# Tuning a nanobody against an antibiotic biosynthesis monooxygenase

The target is an antibiotic biosynthesis monooxygenase from Alphaproteobacteria, possibly a single domain of the protein: MVFEIARLTIDPPRAAEFEAAVAQAESLFRADAGCTGFALQRVEEEAGGYQLVVGWTSIAAHNDVFRATQNFQDWRALAGPFFTEPPQVIHTSTVIGTVSIA

The starting binder is a 122-residue nanobody: QVQLVESGGGLVQAGGSLRLSCAASGRTDSINAMGWFRQAPGKERDIVAAIYTRGGDTYYADSVKGRFTISRDNAKNTVYLQMNSLKPEDTAVYYCNAKVYDSSRRTYYDSWGQGTQVTVSS

Modelled complex:
Amino acid sequence: MVFEIARLTIDPPRAAEFEAAVAQAESLFRADAGCTGFALQRVEEEAGGYQLVVGWTSIAAHNDVFRATQNFQDWRALAGPFFTEPPQVIHTSTVIGTVSIA
Amino acid sequence: QVQLVESGGGLVQAGGSLRLSCAASGRTDSINAMGWFRQAPGKERDIVAAIYTRGGDTYYADSVKGRFTISRDNAKNTVYLQMNSLKPEDTAVYYCNAKVYDSSRRTYYDSWGQGTQVTVSS
């Protein structure tokens, strides 16, 4: 199990609209076979900064399966217009401690 | 609830073929997707293939593209994994999965089978 960590940057006055779009998109992720959890976090130090955290069974579940689906394209259509710069995406594994997102 | 029962695992020589089956029962009208996952010794469970209920679209991990085919028989609520050109690195326990919509919570949950062993000898 890994986490997708996507750093997203949006125009701060559009924060409420962006958060509503992400809430609408949540089911697109959760419906996917490889998704194990979903959360949007606001970066407290940076207005308009967000971190999308998605649980995946593996990197392949994200990159090979989900990114090929129509649900991924629908996500890009809902959220993409808000991005002021390209998302920066990494994947992490927990090596010490416990992290859970539902 | 949705129940999943896998069958078709076994021992096969490299280059050989197997066909796995997964029969779904219960509230099968709530299934959004079904898939196959595998777990090799000392590794985490990983996606192999998925098939979506609407449209019947199929997706594969890169490691199995061109060798494995997922399919569904809607009348039997059964999903198949045809595994061709098997390699020793395909040795794993194979799990059937269903992504099921829970209307009361307005979200999805996973249902898992018990798994079936596939062993590919060199």

Residues are numbered sequentially along each chain, without an antibody numbering scheme. All structures and outcomes here are model predictions, and none has been measured.

The site has two main patches. In one, the target's R30 and A31 end a helix that runs into the D32–C35 loop, facing the nanobody's CDR loops. In the other, a helix carrying the target's A60, A61, D64, V65 and A68 leads into T69, facing CDR2 and the framework. The framework also reaches the target's M1, T57 and S58.

Each mutant is built from the baseline, the best design so far, and compared with it.

## 1. Y52F

The binder's Y52, in CDR2, hydrogen-bonds to the target's D32 and rests against its T69. With phenylalanine here, the nanobody is predicted to bind much more weakly.

The model finds no reliable placement for the mutant. Since phenylalanine is tyrosine without the hydroxyl, the likely cause is the lost hydrogen bond to the target's aspartate. Y52 stays.

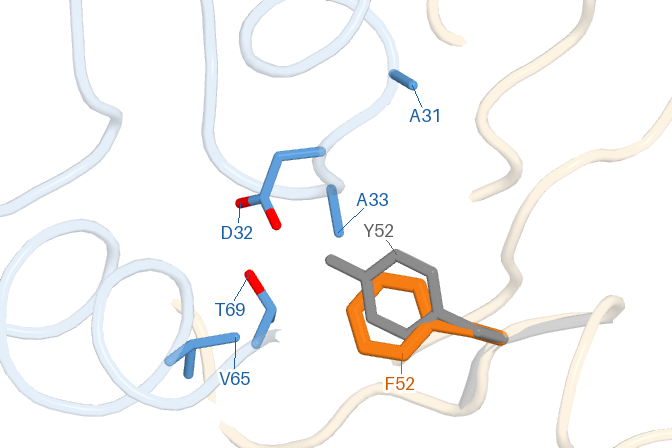
Y52F overlaid on the baseline pose near the target's D32 and T69, with the old side chain gray, the new one orange and target residues blue. Dashes in these pictures mark polar contacts in a single prediction; the text counts only contacts that most of the models share.

## 2. N32G/Y59V

In CDR1, the binder's N32 hydrogen-bonds to the backbone of the target's A31. In CDR2, Y59 lies across the target's V65, A68 and T69. The double mutant comes out behind in the prediction and is dropped.

Its pose is uncertain. Glycine has no side chain to offer a hydrogen bond, and valine covers less surface than an aromatic ring, so either could be responsible.

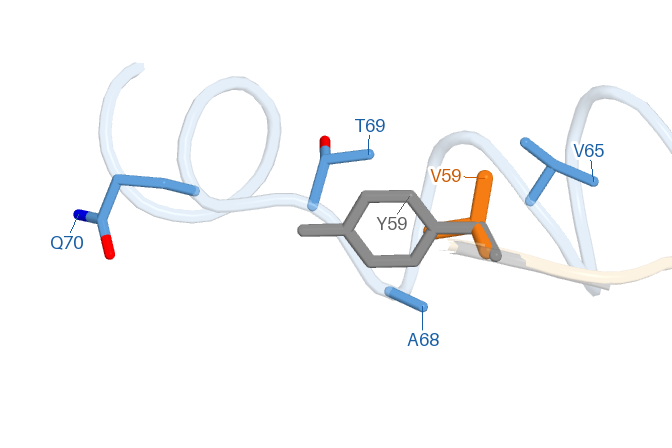
Y59V beside the target's V65, A68 and T69.

## 3. A33T

The binder's A33, in CDR1, makes no consistent contact with the target. Threonine is predicted to stabilize the complex, and this mutant becomes the baseline.

The new T33 hydrogen-bonds to the backbone of the target's A31 and sits against the target's A33. A small side chain with a hydroxyl and a methyl group seems to suit this spot, adding both polar and nonpolar contact with little bulk.

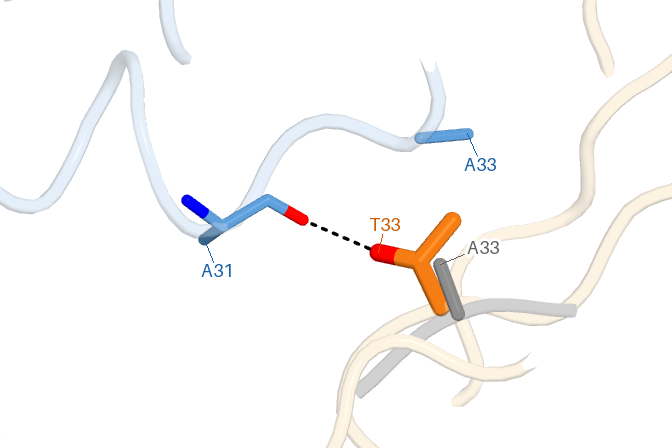
The binder's A33T next to the target's A31 and A33.

## 4. A50D/G55S

Both positions are in the binder's CDR2, where A50 only grazes the target's A33 and V65, and G55 has no regular partner. The pair is expected to make a much weaker binder.

No convincing pose emerges, and neither substitution is kept. Aspartate brings charge near nonpolar residues and serine restricts a flexible backbone, but the contacts do not establish a cause.

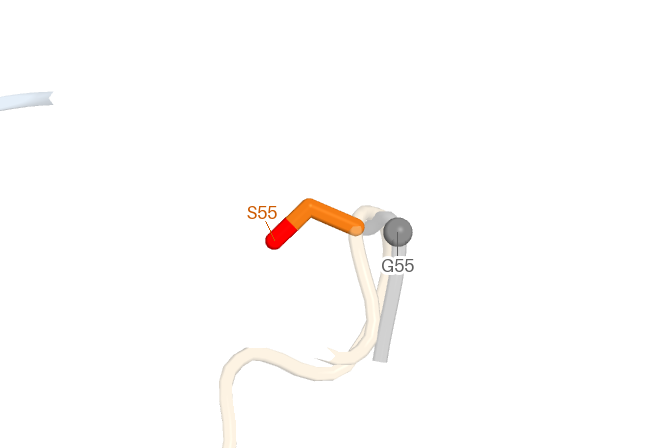
G55S overlaid on the baseline pose, with no target residue close enough to draw.

## 5. T33M/D110W

The binder's T33 touches the target's A33 and bonds to the backbone of its A31, while D110, in CDR3, just brushes that same A33. Together, the substitutions are predicted to destabilize the complex severely, so the baseline stands.

The model cannot settle on a binding mode. Both new side chains are larger and may crowd the target's loop, and methionine also lacks threonine's hydroxyl.

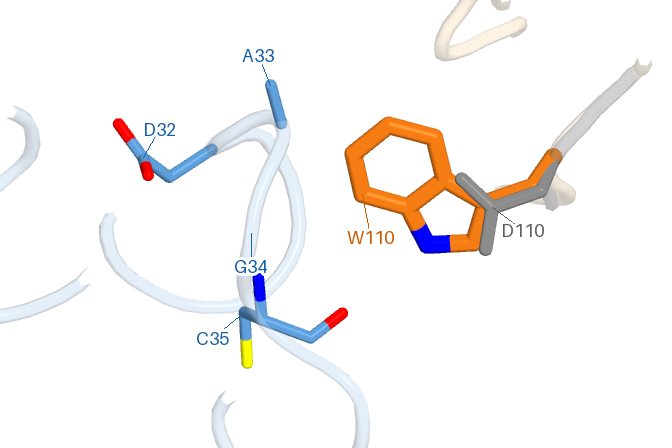
D110W overlaid on the baseline pose by the target's D32, A33, G34 and C35.

## 6. Y52D/K99R

In this baseline, the binder's Y52 hydrogen-bonds to the target's D32 and N71 and touches T69. K99, in CDR3, runs along the target's A31, D32 and A33 and bonds to the backbone of C35. The mutant falls far behind in the prediction and is discarded.

It has no dependable pose. Aspartate replaces a hydrogen-bond donor with a charge that should repel the target's D32. That could be enough, which leaves arginine's own effect unknown.

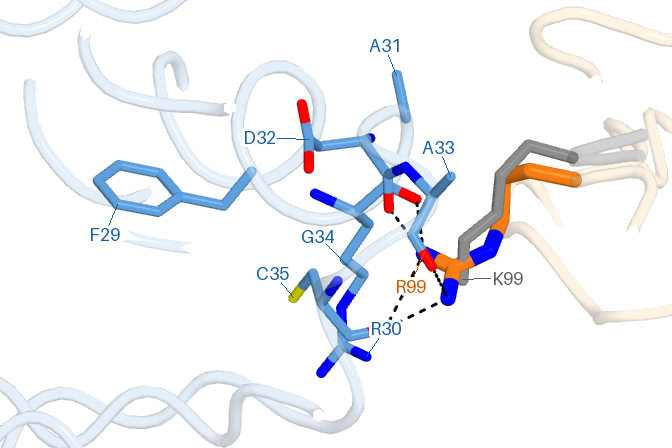
K99R along the target's R30–C35 stretch.

## 7. A50D/T53L/N97H

The binder's A50 lightly touches the target's A33 and V65, T53 in CDR2 has no lasting contact, and N97 in CDR3 skims the target's A33. This triple mutant is predicted to bind more tightly and takes over as the baseline.

H97 now rests against the target's A33, while D50 only grazes it and L53 makes no consistent contact. The binder's T33 loses its hydrogen bond. The histidine ring may fill space beside the loop, but no substitution can be credited alone. A50D, part of the setback in mutant 4, is evidently acceptable in this company.

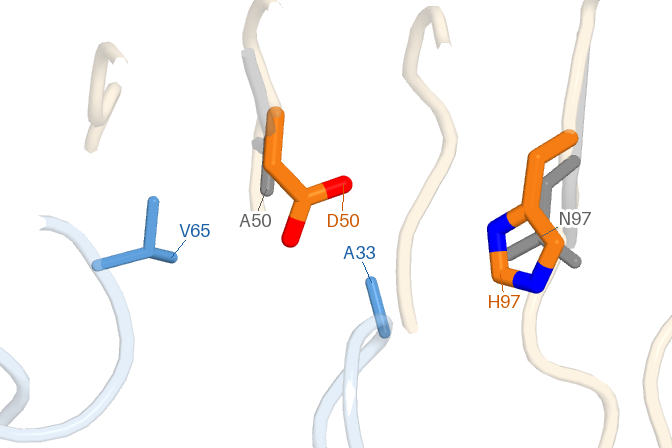
A50D and N97H near the target's A33 and V65.

## 8. N32S/Y52W/Y59W

The binder's N32 bonds to the target's A31 backbone, Y52 meets the target's D32 and T69, and Y59 covers its V65, A68 and T69. Replacing all three is predicted to be very harmful, and none is carried forward.

The complex no longer has a clear pose. Serine may be too short to reach the backbone, and the tryptophans add bulk while giving up the tyrosine hydroxyls. These effects cannot be separated.

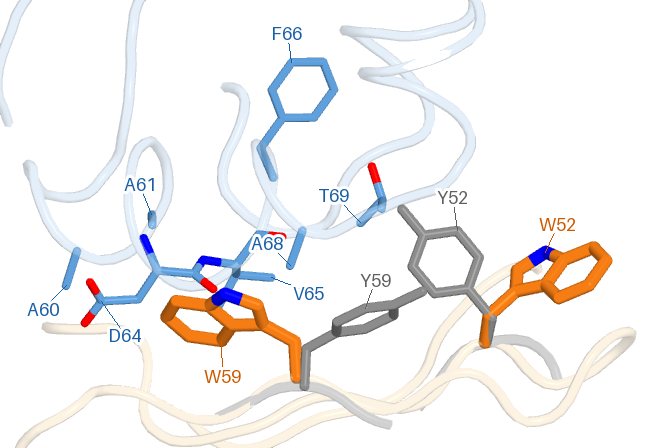
Y59W and Y52W overlaid on the baseline pose near the target's V65, A68 and T69.

## 9. R106G

R106 lies in the binder's CDR3 and has no steady partner on the target. The glycine mutant is expected to be a far weaker binder, so arginine stays.

G106 makes no regular contact either. The binder's D50 now lies near the target's like-charged D32, but the contacts do not clearly explain so large a loss. Glycine may loosen CDR3, or the missing positive charge may matter at a distance.

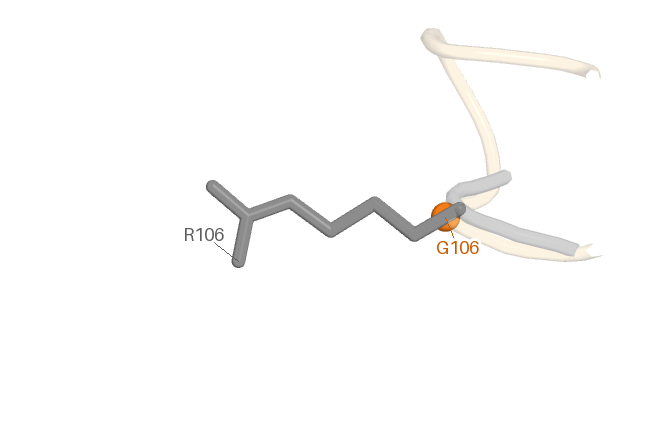
R106G, with no target residue near enough to be shown.

## 10. T33L

By now, the binder's T33 only lightly touches the target's A31 and A33. Leucine here is predicted to destabilize the complex greatly and is rejected.

The model gives no trustworthy pose. Because threonine's hydrogen bond is already gone in this baseline, size is the likelier explanation: leucine probably does not fit beside the target's loop.

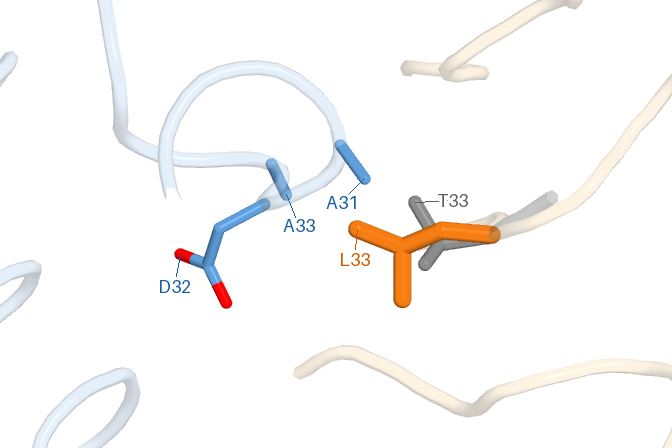
T33L overlaid on the baseline pose by the target's A31, D32 and A33.

## 11. T33R/Y108D/D110E

The binder's T33 grazes the target's A31 and A33, and D110 also brushes that A33. Y108, in CDR3, leans on the target's R30 and A31. The prediction puts this mutant far behind, leaving the baseline unchanged.

No firm pose is found. Arginine is another long side chain at binder position 33, and aspartate removes the ring lying against the target's helix. Any attraction to the target's R30 apparently fails to compensate.

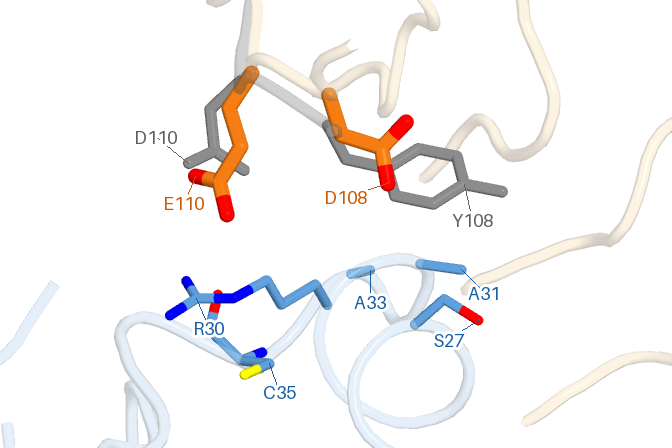
Y108D and D110E overlaid on the baseline pose near the target's R30, A31 and A33.

## 12. Y52L/Y108F

The binder's Y52 bonds to the target's D32 and contacts T69, while Y108 lies against the target's R30 and A31. Binding is predicted to be much weaker with these substitutions, and both tyrosines stay.

The mutant's placement is unresolved. Like phenylalanine in mutant 1, leucine cannot hydrogen-bond to the target's D32. This may account for the loss, so we learn little about Y108F itself.

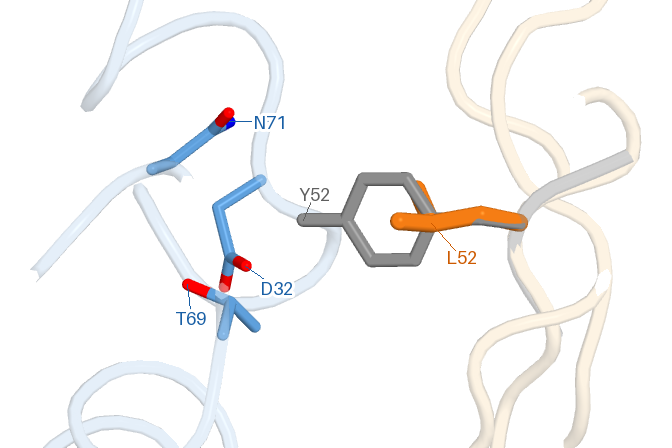
Y52L overlaid on the baseline pose among the target's D32, T69 and N71.

## 13. Y52R/Y59H

This mutant alters both CDR2 tyrosines: Y52, which meets the target's D32 and T69, and Y59, which spans its V65, A68 and T69. It is expected to be a weaker binder and is set aside.

H59 keeps tyrosine's contacts. R52 hydrogen-bonds to the target's N71 but gives up D32 and T69, so opposite charges do not guarantee a salt bridge. The binder's D50 now touches the target's A33 and lies near its D32. The contacts lost at position 52 are a plausible cause, though histidine may contribute.

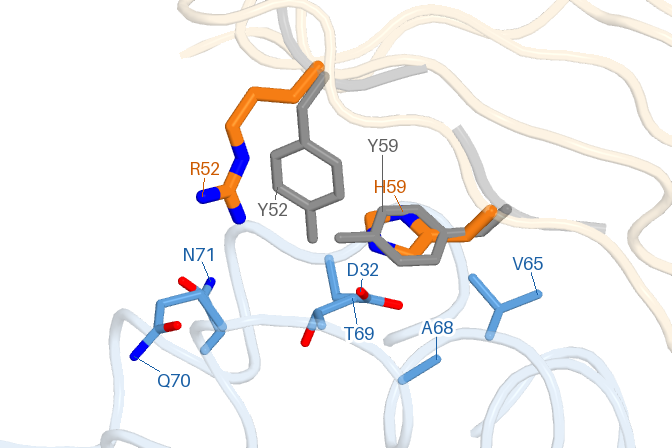
Y59H and Y52R with the target's D32, V65, A68, T69 and N71.

## 14. G55S/D110S

The binder's G55 has no consistent target contact, and D110 just reaches the target's A33. The two serines are predicted to be helpful together, giving a new baseline.

Neither makes a steady contact, so the interface offers no direct explanation. Removing a negative charge near an acidic loop could help, as could a less flexible CDR2. The binder's D50 again sits near the target's D32, suggesting that this proximity alone does not explain mutant 9. Both substitutions from mutant 4 are now present, so their effect appears to depend on the surrounding sequence.

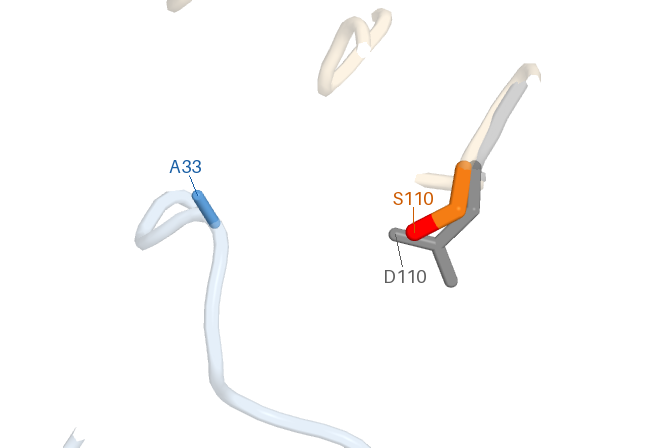
D110S near the target's A33.

## 15. N32D

The binder's N32 still hydrogen-bonds to the backbone of the target's A31. With aspartate in its place, the mutant comes out far behind in the prediction and is not kept.

There is no well-defined pose. The two residues are similar in shape, but aspartate cannot donate a hydrogen bond to a backbone carbonyl as asparagine can. Its charge may also be unwelcome near the target's D32.

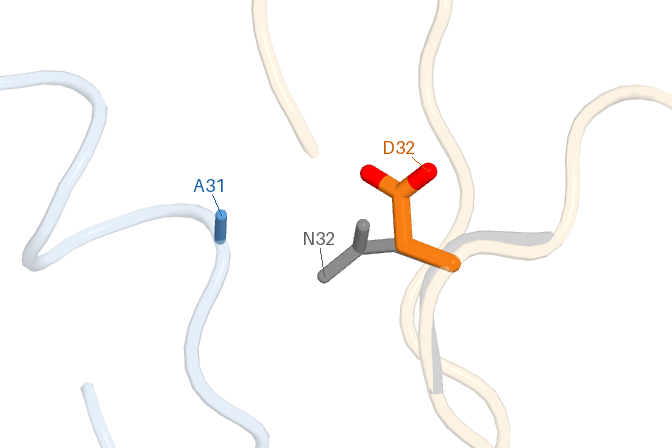
The binder's N32D overlaid on the baseline pose beside the target's A31.

## 16. Y59F

The binder's Y59 lies over the target's V65, A68 and T69. Phenylalanine is predicted to be harmless but brings no clear gain, so the baseline keeps tyrosine.

F59 touches the same residues. The ring seems to do the work on this largely nonpolar patch, in contrast to position 52, where the same substitution is predicted to be very costly.

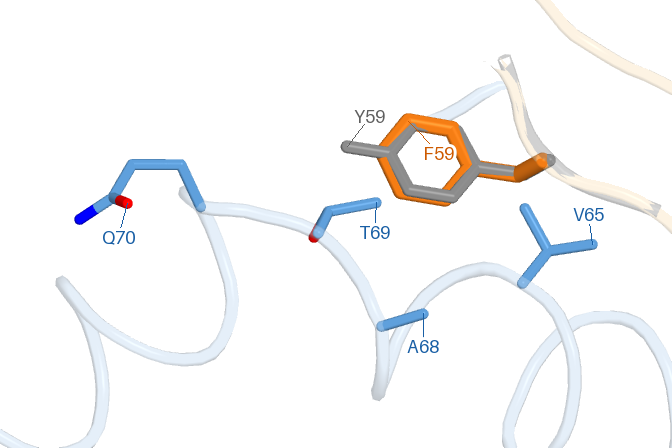
Y59F against the target's V65, A68 and T69.

## The final design

The best design is mutant 14: QVQLVESGGGLVQAGGSLRLSCAASGRTDSINTMGWFRQAPGKERDIVADIYLRSGDTYYADSVKGRFTISRDNAKNTVYLQMNSLKPEDTAVYYCHAKVYDSSRRTYYSSWGQGTQVTVSS

It carries A33T/A50D/T53L/G55S/N97H/D110S, has a confidently modelled interface, and is predicted to bind much more tightly than the starting nanobody.

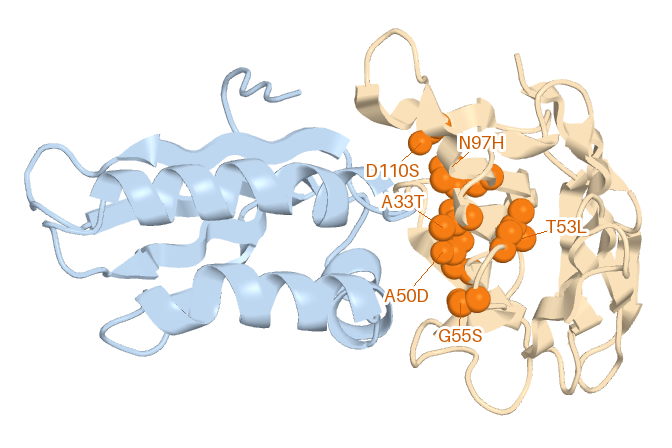
The final complex, with the target pale blue, the binder pale orange and side chains that differ from the start as orange spheres.

## What this target wants

The predictions favor hydrogen-bond donors facing the target's A31 and D32, specifically asparagine at binder position 32 and tyrosine at 52. Binder position 33 appears to need a small side chain, with threonine the best tried. At 59, either tyrosine or phenylalanine covers the target's V65, A68 and T69.

In CDR3, the favored design has H97 against the target's A33, K99 bonding to the loop backbone, and Y108 against R30 and A31, though none of these is tested alone. The framework supplies nonpolar contacts through F37 and I47 and hydrogen bonds through E44, D46 and D62, all left unvaried.

The predictions argue against losing the hydroxyl at binder position 52, long side chains at 33, aspartate at 32 and glycine at 106. That last result is a reminder that a residue can matter without steadily touching the target.